The binder covers a surface of the LprI family lysozyme inhibitor from an unclassified Erwinia that is formed by helices and their adjoining loops, where acidic and polar side chains lie alongside hydrophobic ones. The binder is a nanobody, and residues are numbered sequentially along each chain, not by an antibody convention. Every gain, loss or lack of change described here, like every structure, is estimated by computation and has not been measured.

The target sequence is: MKLSFTLLATIGMFFSCNSLASDLNITENSEVLDCISKYGEENAECFSNLNEKTERKLILSFDSKLTQISNFDYEKWWMGSQEQKEDMISSFKKNQNEWKIYRNDYCQIASTAAENTHSYAGSMLSCIINMNKKRIDEINMINP

The starting nanobody sequence is: EVQLVESGGGLVQAGGSLRLSCVASGIILSIPLLAWYRQPPGNERDWVATIEIGSTNYADSVKGRFTVSRDNAKNTLYLQMNSLEPEDTATYYCWDLINNIWGQGTLVTVSS

The predicted pose of the binder on its target:
Amino acid sequence: MKLSFTLLATIGMFFSCNSLASDLNITENSEVLDCISKYGEENAECFSNLNEKTERKLILSFDSKLTQISNFDYEKWWMGSQEQKEDMISSFKKNQNEWKIYRNDYCQIASTAAENTHSYAGSMLSCIINMNKKRIDEINMINP
Amino acid sequence: EVQLVESGGGLVQAGGSLRLSCVASGIILSIPLLAWYRQPPGNERDWVATIEIGSTNYADSVKGRFTVSRDNAKNTLYLQMNSLEPEDTATYYCWDLINNIWGQGTLVTVSS
């Protein structure tokens, strides 16, 4: 009885599945899976509540950062000017709008395999939530 | 911003037909996931139909009677309702999942 083959296959499969799946799948989200397990893939209320929650967090993060920039004394920059600060504010607003378009397009690409299935709504919402979380981190890294 | 406006509701006799419209405005190059939901008086919203890029899906209670379609040139989602029953009485909403936007709804009343 060759114990080494059975043990190696079990250990390898267990570690590989857990690590790779959680890190690489933008279209999977545990909160969305919980909605689906409780209410089915066609439930609007649970999905709408999750979408509102993630979008609200993104909006708050953007507005908080915009306020921080607006209140920043630009004279603390080496060669700072009022115009440079105003350009930063307007560029940040434009960037956020362009990013939302990018996110929606990205999530449509990532959800291609789920097209024409009952899983499409969950795939799209999972991607949107995960992308919003990453964007909040990016916004927090901007410092005037 | 995306805005959705439903229209076409009204009073109709059982066995009759209605066509609902949902007109989208704002940034509308593509809305890949649109759905119809309905809320019967005193109840929660129920799923009716979904239109995706290449397919449509229907709740069992409306299959064969309701047809969803879209006209991308007009940014309009349609719900054709045939063989209406009193149980179809509800406020009908369209929903954009991606932007999480609901229309205001259009009331359909089916009398016996």
């Amino acid at each position: 009885m060759k114990l080494s083959f059975t043990l190696l296959a079990t250990i390898g499969m267990f570690f590989s599945c857990n690590s790779l799946a959680s890190d690489l799948n933008i279209t999977e989200n545990s909160e969305v899976l919980d909605c689906i397990s409780k209410y089915g893939e066609e439930n609007a209320e649970c999905f709408s509540n999750l979408n509102e929650k993630t979008e609200r967090k993104l909006i708050l993060s953007f507005d908080s950062k915009l306020t921080q920039i607006s209140n920043f004394d630009y004279e603390k920059w080496w060669m700072g000017s009022q115009e440079q600060k105003e350009d930063m504010i307007s560029s940040f607003k434009k960037n956020q709008n362009e990013w939302k378009i990018y996110r929606n397009d990205y999530c449509q690409i990532a959800s291609t395999a789920a097209e024409n299935t009952h899983s499409y709504a969950g795939s799209m919402l999972s991607c949107i939530i995960n992308m919003n979380k990453k964007r909040i981190d990016e916004i927090n890294m901007i410092n005037p | 911003e995306v805005q959705l406006v439903e229209s076409g509701g009204g009073l109709v006799q059982a066995g009759g037909s209605l066509r609902l419209s949902c007109v989208a405005s704002g940034i509308i190059l593509s809305i890949p996931l649109l759905a119809w939901y309905r809320q019967p008086p005193g109840n929660e919203r129920d799923w009716v139909a979904t239109i995706e890029i290449g397919s449509t899906n229907y709740a069992d209670s409306v299959k064969g009677r309701f047809t969803v379609s879209r006209d991308n040139a007009k940014n309009t989602l349609y719900l054709q309702m045939n063989s209406l029953e009193p149980e179809d009485t509800a406020t009908y909403y369209c929903w954009d999942l991606i932007n999480n936007i609901w229309g205001q709804g259009t009331l359909v009343t089916v009398s016996s």

In the starting model, the binder's CDR1 rests on target Gln108, Tyr120 and Ala121, while CDR2 meets the loop around Asn116. CDR3 spans target Ser48, Asn51, Asn104 and Met124. The binder's framework also takes part, with Tyr37, Trp47 and Trp102 covering target Glu42, Ala44 and Ser48.

The first trial makes the substitution L29F in CDR1 and is computed to be neutral. Leu29 has no lasting contact with the target, and the phenylalanine cannot be placed with confidence, so there is little structural evidence to interpret. The starting design remains the best design so far.

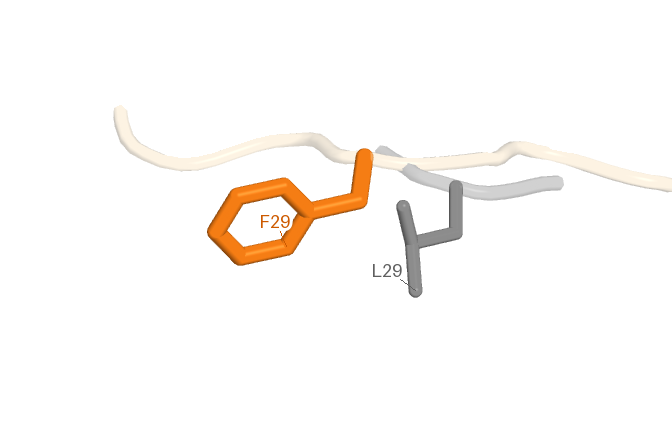
The L29F site has no target residue near enough to draw; close-ups show the old side chain in gray, the new one in orange and target residues in blue. Throughout, dashed lines are the polar contacts of just the one model drawn; only those that persist from model to model count as bonds in the text.

The second trial combines I31K in CDR1 with I53P and G54R in CDR2, and is predicted to strengthen binding. The original residues hardly engage the target. Now Lys31 lies against target Gln108 and hydrogen-bonds to it through the binder backbone, Pro53 meets target Tyr120, and Arg54 forms a salt bridge with target Glu115. Positive charge plausibly suits this acidic surface, but no single substitution can be given the credit. All three are carried forward.

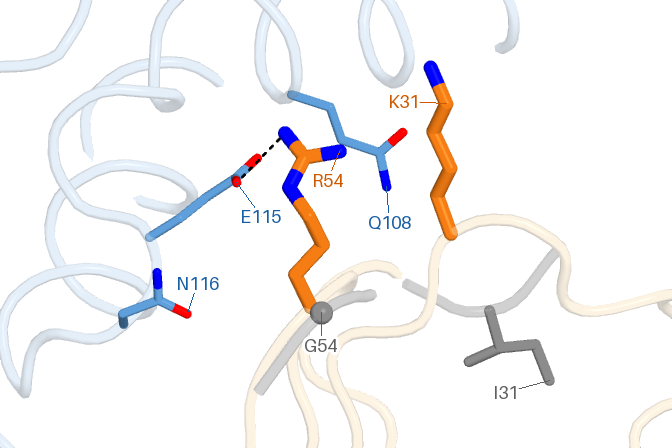
I31K and G54R are shown with target Gln108, Glu115 and Asn116, with the old binder laid onto the new pose.

T50R, in CDR2, scores about level with the best design so far. Thr50 only grazes target Glu42, whereas arginine reaches Ala121 and hydrogen-bonds to the backbone of Glu41. Binder Ser55 meanwhile loses its hydrogen bond to target Asn116, so the gains and losses may cancel. The substitution is not kept.

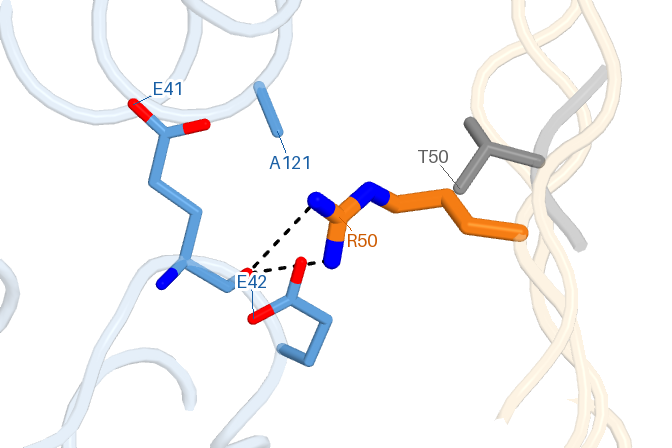
T50R is shown with target Glu41, Glu42 and Ala121.

The calculation favors P32Y, in CDR1. By this stage Pro32 has no steady partner, but tyrosine lies against target Asn104, Asp105, Gln108 and Met124, hydrogen-bonds to Asp105 and makes a backbone hydrogen bond to Tyr120. Its neighbor Lys31 trades its Gln108 contacts for a salt bridge with Asp105. A flat ring ending in a hydroxyl seems well matched to this partly polar patch of helix, and Tyr32 joins the best design so far.

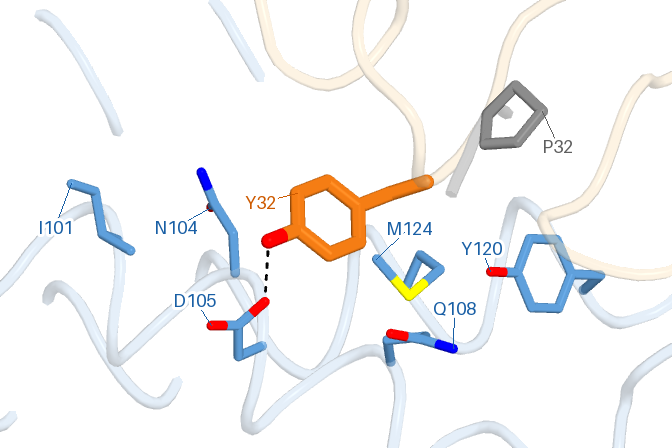
P32Y is shown among target residues including Asn104, Asp105, Gln108, Tyr120 and Met124.

A trial of Y32V, S55R and N100P, one substitution in each CDR, is predicted to weaken binding. Valine touches target Gln108 and Tyr120 but lacks the hydrogen bonds of Tyr32. Proline gives up the hydrogen bonds of Asn100 to target Ser48 and lies against Glu52 and Glu55 instead. Arg55 gains a salt bridge to target Glu42 and hydrogen bonds to Thr117 and His118, and the pose shifts. The losses appear to outweigh these gains, although the individual effects cannot be separated, and none of the substitutions is retained.

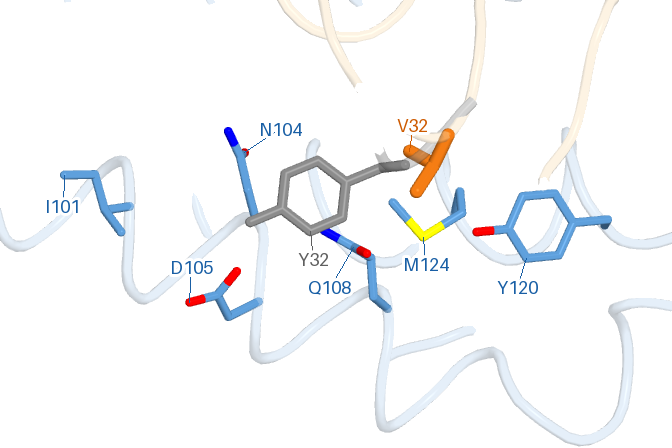
Y32V is shown with the target patch that includes Asp105, Gln108 and Tyr120.

On its own, N100L in CDR3 scores far below the best design so far. Asn100 hydrogen-bonds to both the backbone and the side chain of target Ser48, which a leucine side chain cannot do. Leucine instead sits against polar Asn51, Glu52 and Glu55, and the binder moves, breaking the bonds from Lys31 and Tyr32 to target Asp105. The amide probably helps hold the whole pose in register, and Asn100 stays.

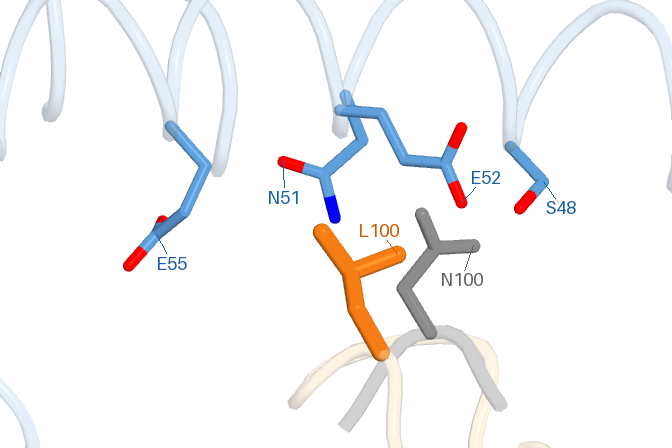
N100L is shown beside target Ser48, Asn51, Glu52 and Glu55.

Y32W is computed to be strongly unfavorable. Of the target residues that Tyr32 engages, tryptophan keeps only Asn104. The hydrogen bonds to Asp105 and Tyr120 disappear, the pose shifts, and binder Lys31 loses its salt bridge. An aromatic ring alone is apparently not enough: the indole is bulkier and has no hydroxyl to offer Asp105. Tyrosine is retained.

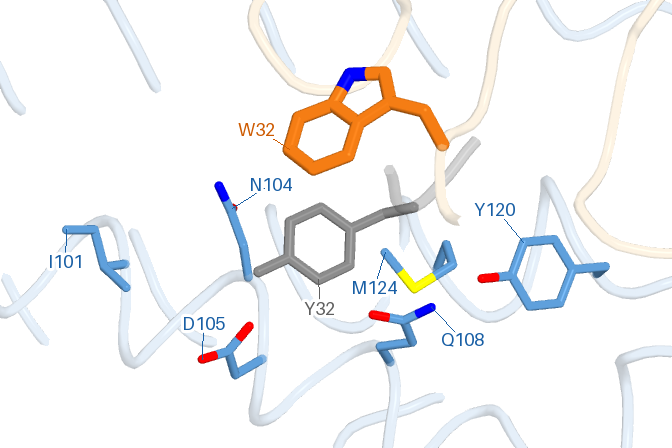
Y32W is shown with target residues including Asn104, Asp105 and Tyr120.

Combining Y32W with the CDR2 substitutions E52D and P53Q is predicted to diminish binding sharply. Trp32 only brushes target Gln108, and Gln53 loses the contact that Pro53 by now makes with that residue. The shorter Asp52 still touches target Tyr120 but lacks the hydrogen bond from Glu52 to the Asn116 backbone, although it also avoids a close approach to the like-charged Glu115. Since Y32W is very costly alone, the effect of the CDR2 changes remains unresolved. All three are discarded.

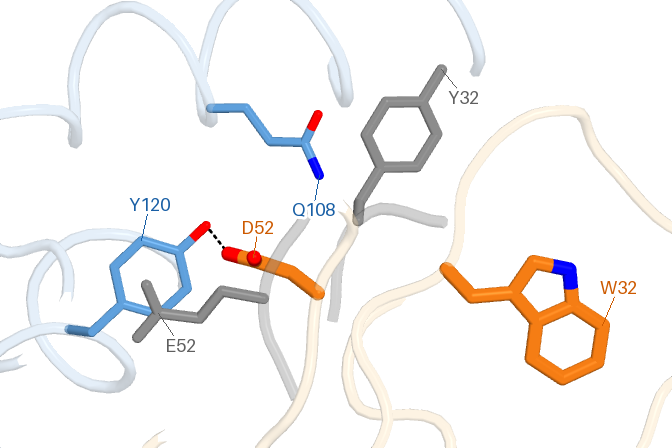
Y32W and E52D are shown with target Gln108 and Tyr120, with the old binder superimposed on the new pose.

T50H, in CDR2, scores above the best design so far and is carried forward. Thr50 has no stable contact in this background, and histidine only just reaches target Ala121. The contacts do not explain the gain, particularly as arginine makes more of them here without benefit.

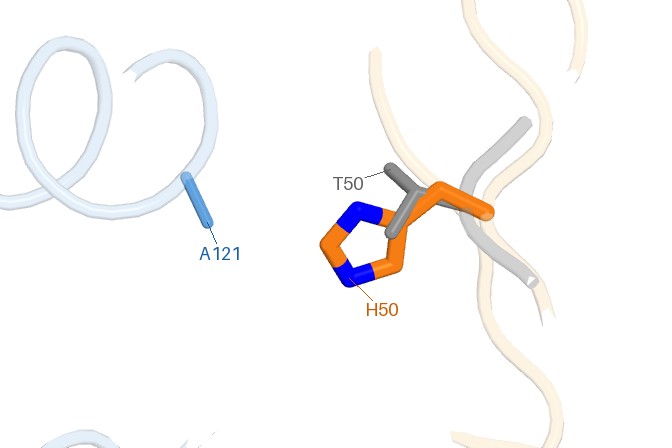
T50H is shown next to target Ala121.

With S55G, also in CDR2, predicted binding is essentially unchanged. Ser55 rests against target Asn116, which glycine scarcely reaches. Contacts elsewhere are exchanged: binder His50 gains a hydrogen bond to target Glu42, for example, while binder Ile98 leaves Met124. The serine side chain seems to contribute little, but it remains in place.

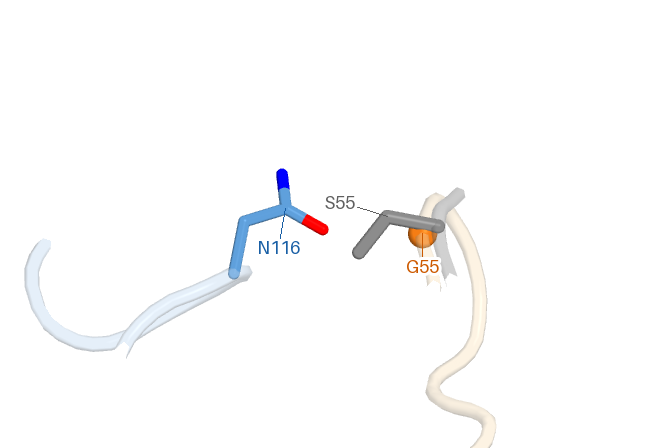
S55G is shown next to target Asn116.

The CDR3 substitution I98D is heavily disfavored by the calculation. Ile98 nestles against target Asn104, Met124 and Ile128. With aspartate these contacts vanish and the binder adopts a different pose, in which the backbone of Asp98 hydrogen-bonds to target Arg56. The likely cause is the cost of burying a charge against a largely hydrophobic patch. Isoleucine is kept.

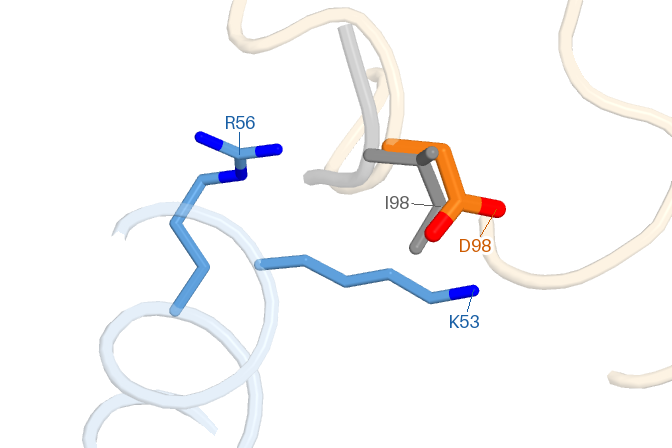
I98D is shown with target Lys53 and Arg56, with the old binder laid onto the new pose.

T56A, in CDR2, is neither favored nor disfavored. Thr56 lies at the fringe of the interface, in marginal contact with target Asn116, and alanine has no consistent contact at all. There is presumably little to lose here, and the best design so far is unchanged.

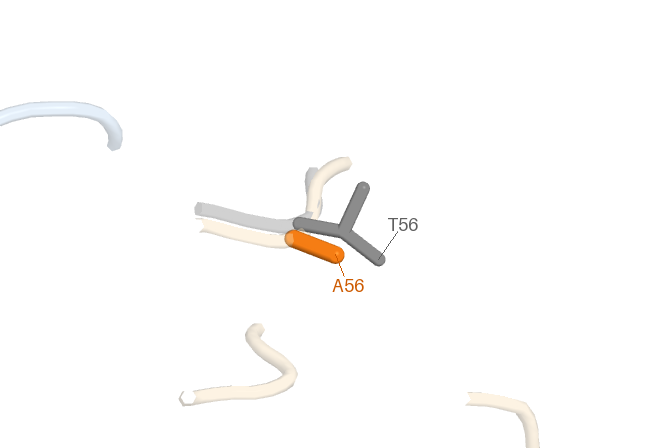
T56A is shown with no target residue close enough to be drawn.

L97W, in CDR3, is predicted to weaken binding greatly. Leu97 touches target Ala121 and hydrogen-bonds through its backbone to Asn51. Tryptophan preserves both interactions and extends to Met124, Leu125 and Ile128. However, binder Ile98 loses its contact with Met124, Tyr32 its backbone hydrogen bond to Tyr120, and Tyr37 its packing against Glu42. The large ring may gain surface by crowding better-placed residues, and it is not adopted.

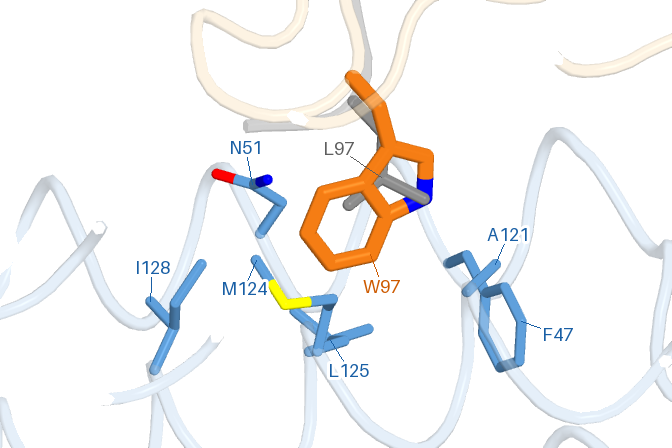
L97W is shown among target Phe47, Asn51, Ala121, Met124, Leu125 and Ile128.

The calculation disfavors N100D. Aspartate has nearly the shape of asparagine and hydrogen-bonds to target Asn51, but it loses the bonds to Ser48. Its carboxylate cannot donate a hydrogen bond as the amide can, a limitation shared by the leucine and proline side chains tried here. This points to the Ser48 interaction as the reason asparagine is preferred, and Asn100 again stays.

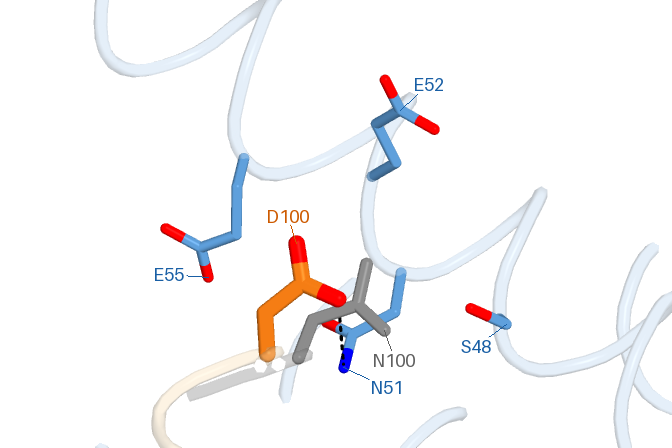
N100D is shown beside target Ser48, Asn51, Glu52 and Glu55.

L97I is predicted to boost binding and is kept. Isoleucine loses both the contact of Leu97 with target Ala121 and the backbone hydrogen bond to Asn51, which it now only skims, so the contacts do not account for the improvement. Together with the tryptophan result, it suggests that a side chain reaching less far toward the target may leave its neighbors better seated.

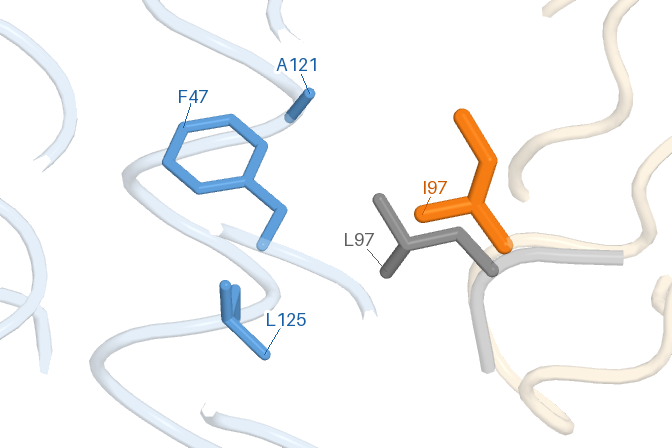
L97I is shown with target Phe47, Ala121 and Leu125.

The best design overall thus carries I31K, P32Y, T50H, I53P, G54R and L97I. It scores far above the starting nanobody, and its interface is predicted with confidence.

Its sequence is: EVQLVESGGGLVQAGGSLRLSCVASGIILSKYLLAWYRQPPGNERDWVAHIEPRSTNYADSVKGRFTVSRDNAKNTLYLQMNSLEPEDTATYYCWDIINNIWGQGTLVTVSS

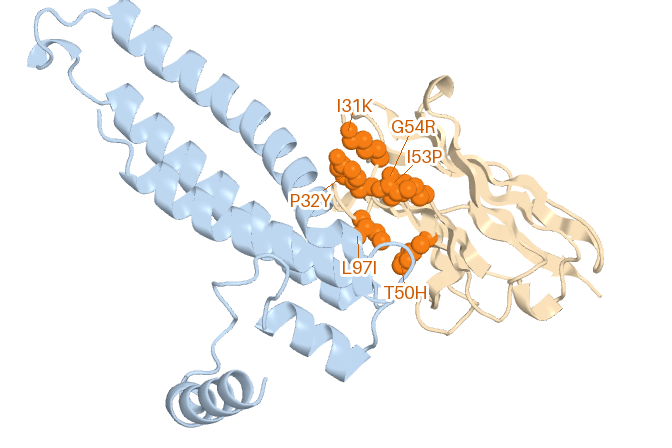
The whole final complex is shown with the target in pale blue, the binder in pale orange and the side chains that differ from the start as orange spheres.

Against this target, the predictions favor a binder anchored by Tyr32, Ile98 and Asn100. These supply, respectively, a hydroxyl-bearing ring for the patch around target Asp105, a hydrophobic side chain for Met124 and Ile128, and an amide for Ser48. Binder Leu33 and Glu52 cover target Tyr120, while the aromatic Tyr37, Trp47, Trp95 and Trp102 line the stretch from Glu42 to Ser48, although none of these is tested alone. Lys31, Pro53 and Arg54 are favored as a group, with the arginine paired to target Glu115. Histidine at binder position 50 and isoleucine at 97 are preferred despite minimal contact, and positions 29, 55 and 56 tolerate the single substitutions tried. The predictions argue against tryptophan at 32 or 97, a negative charge at 98 and loss of the amide at 100, and more generally against adding contacts at the expense of the anchoring residues.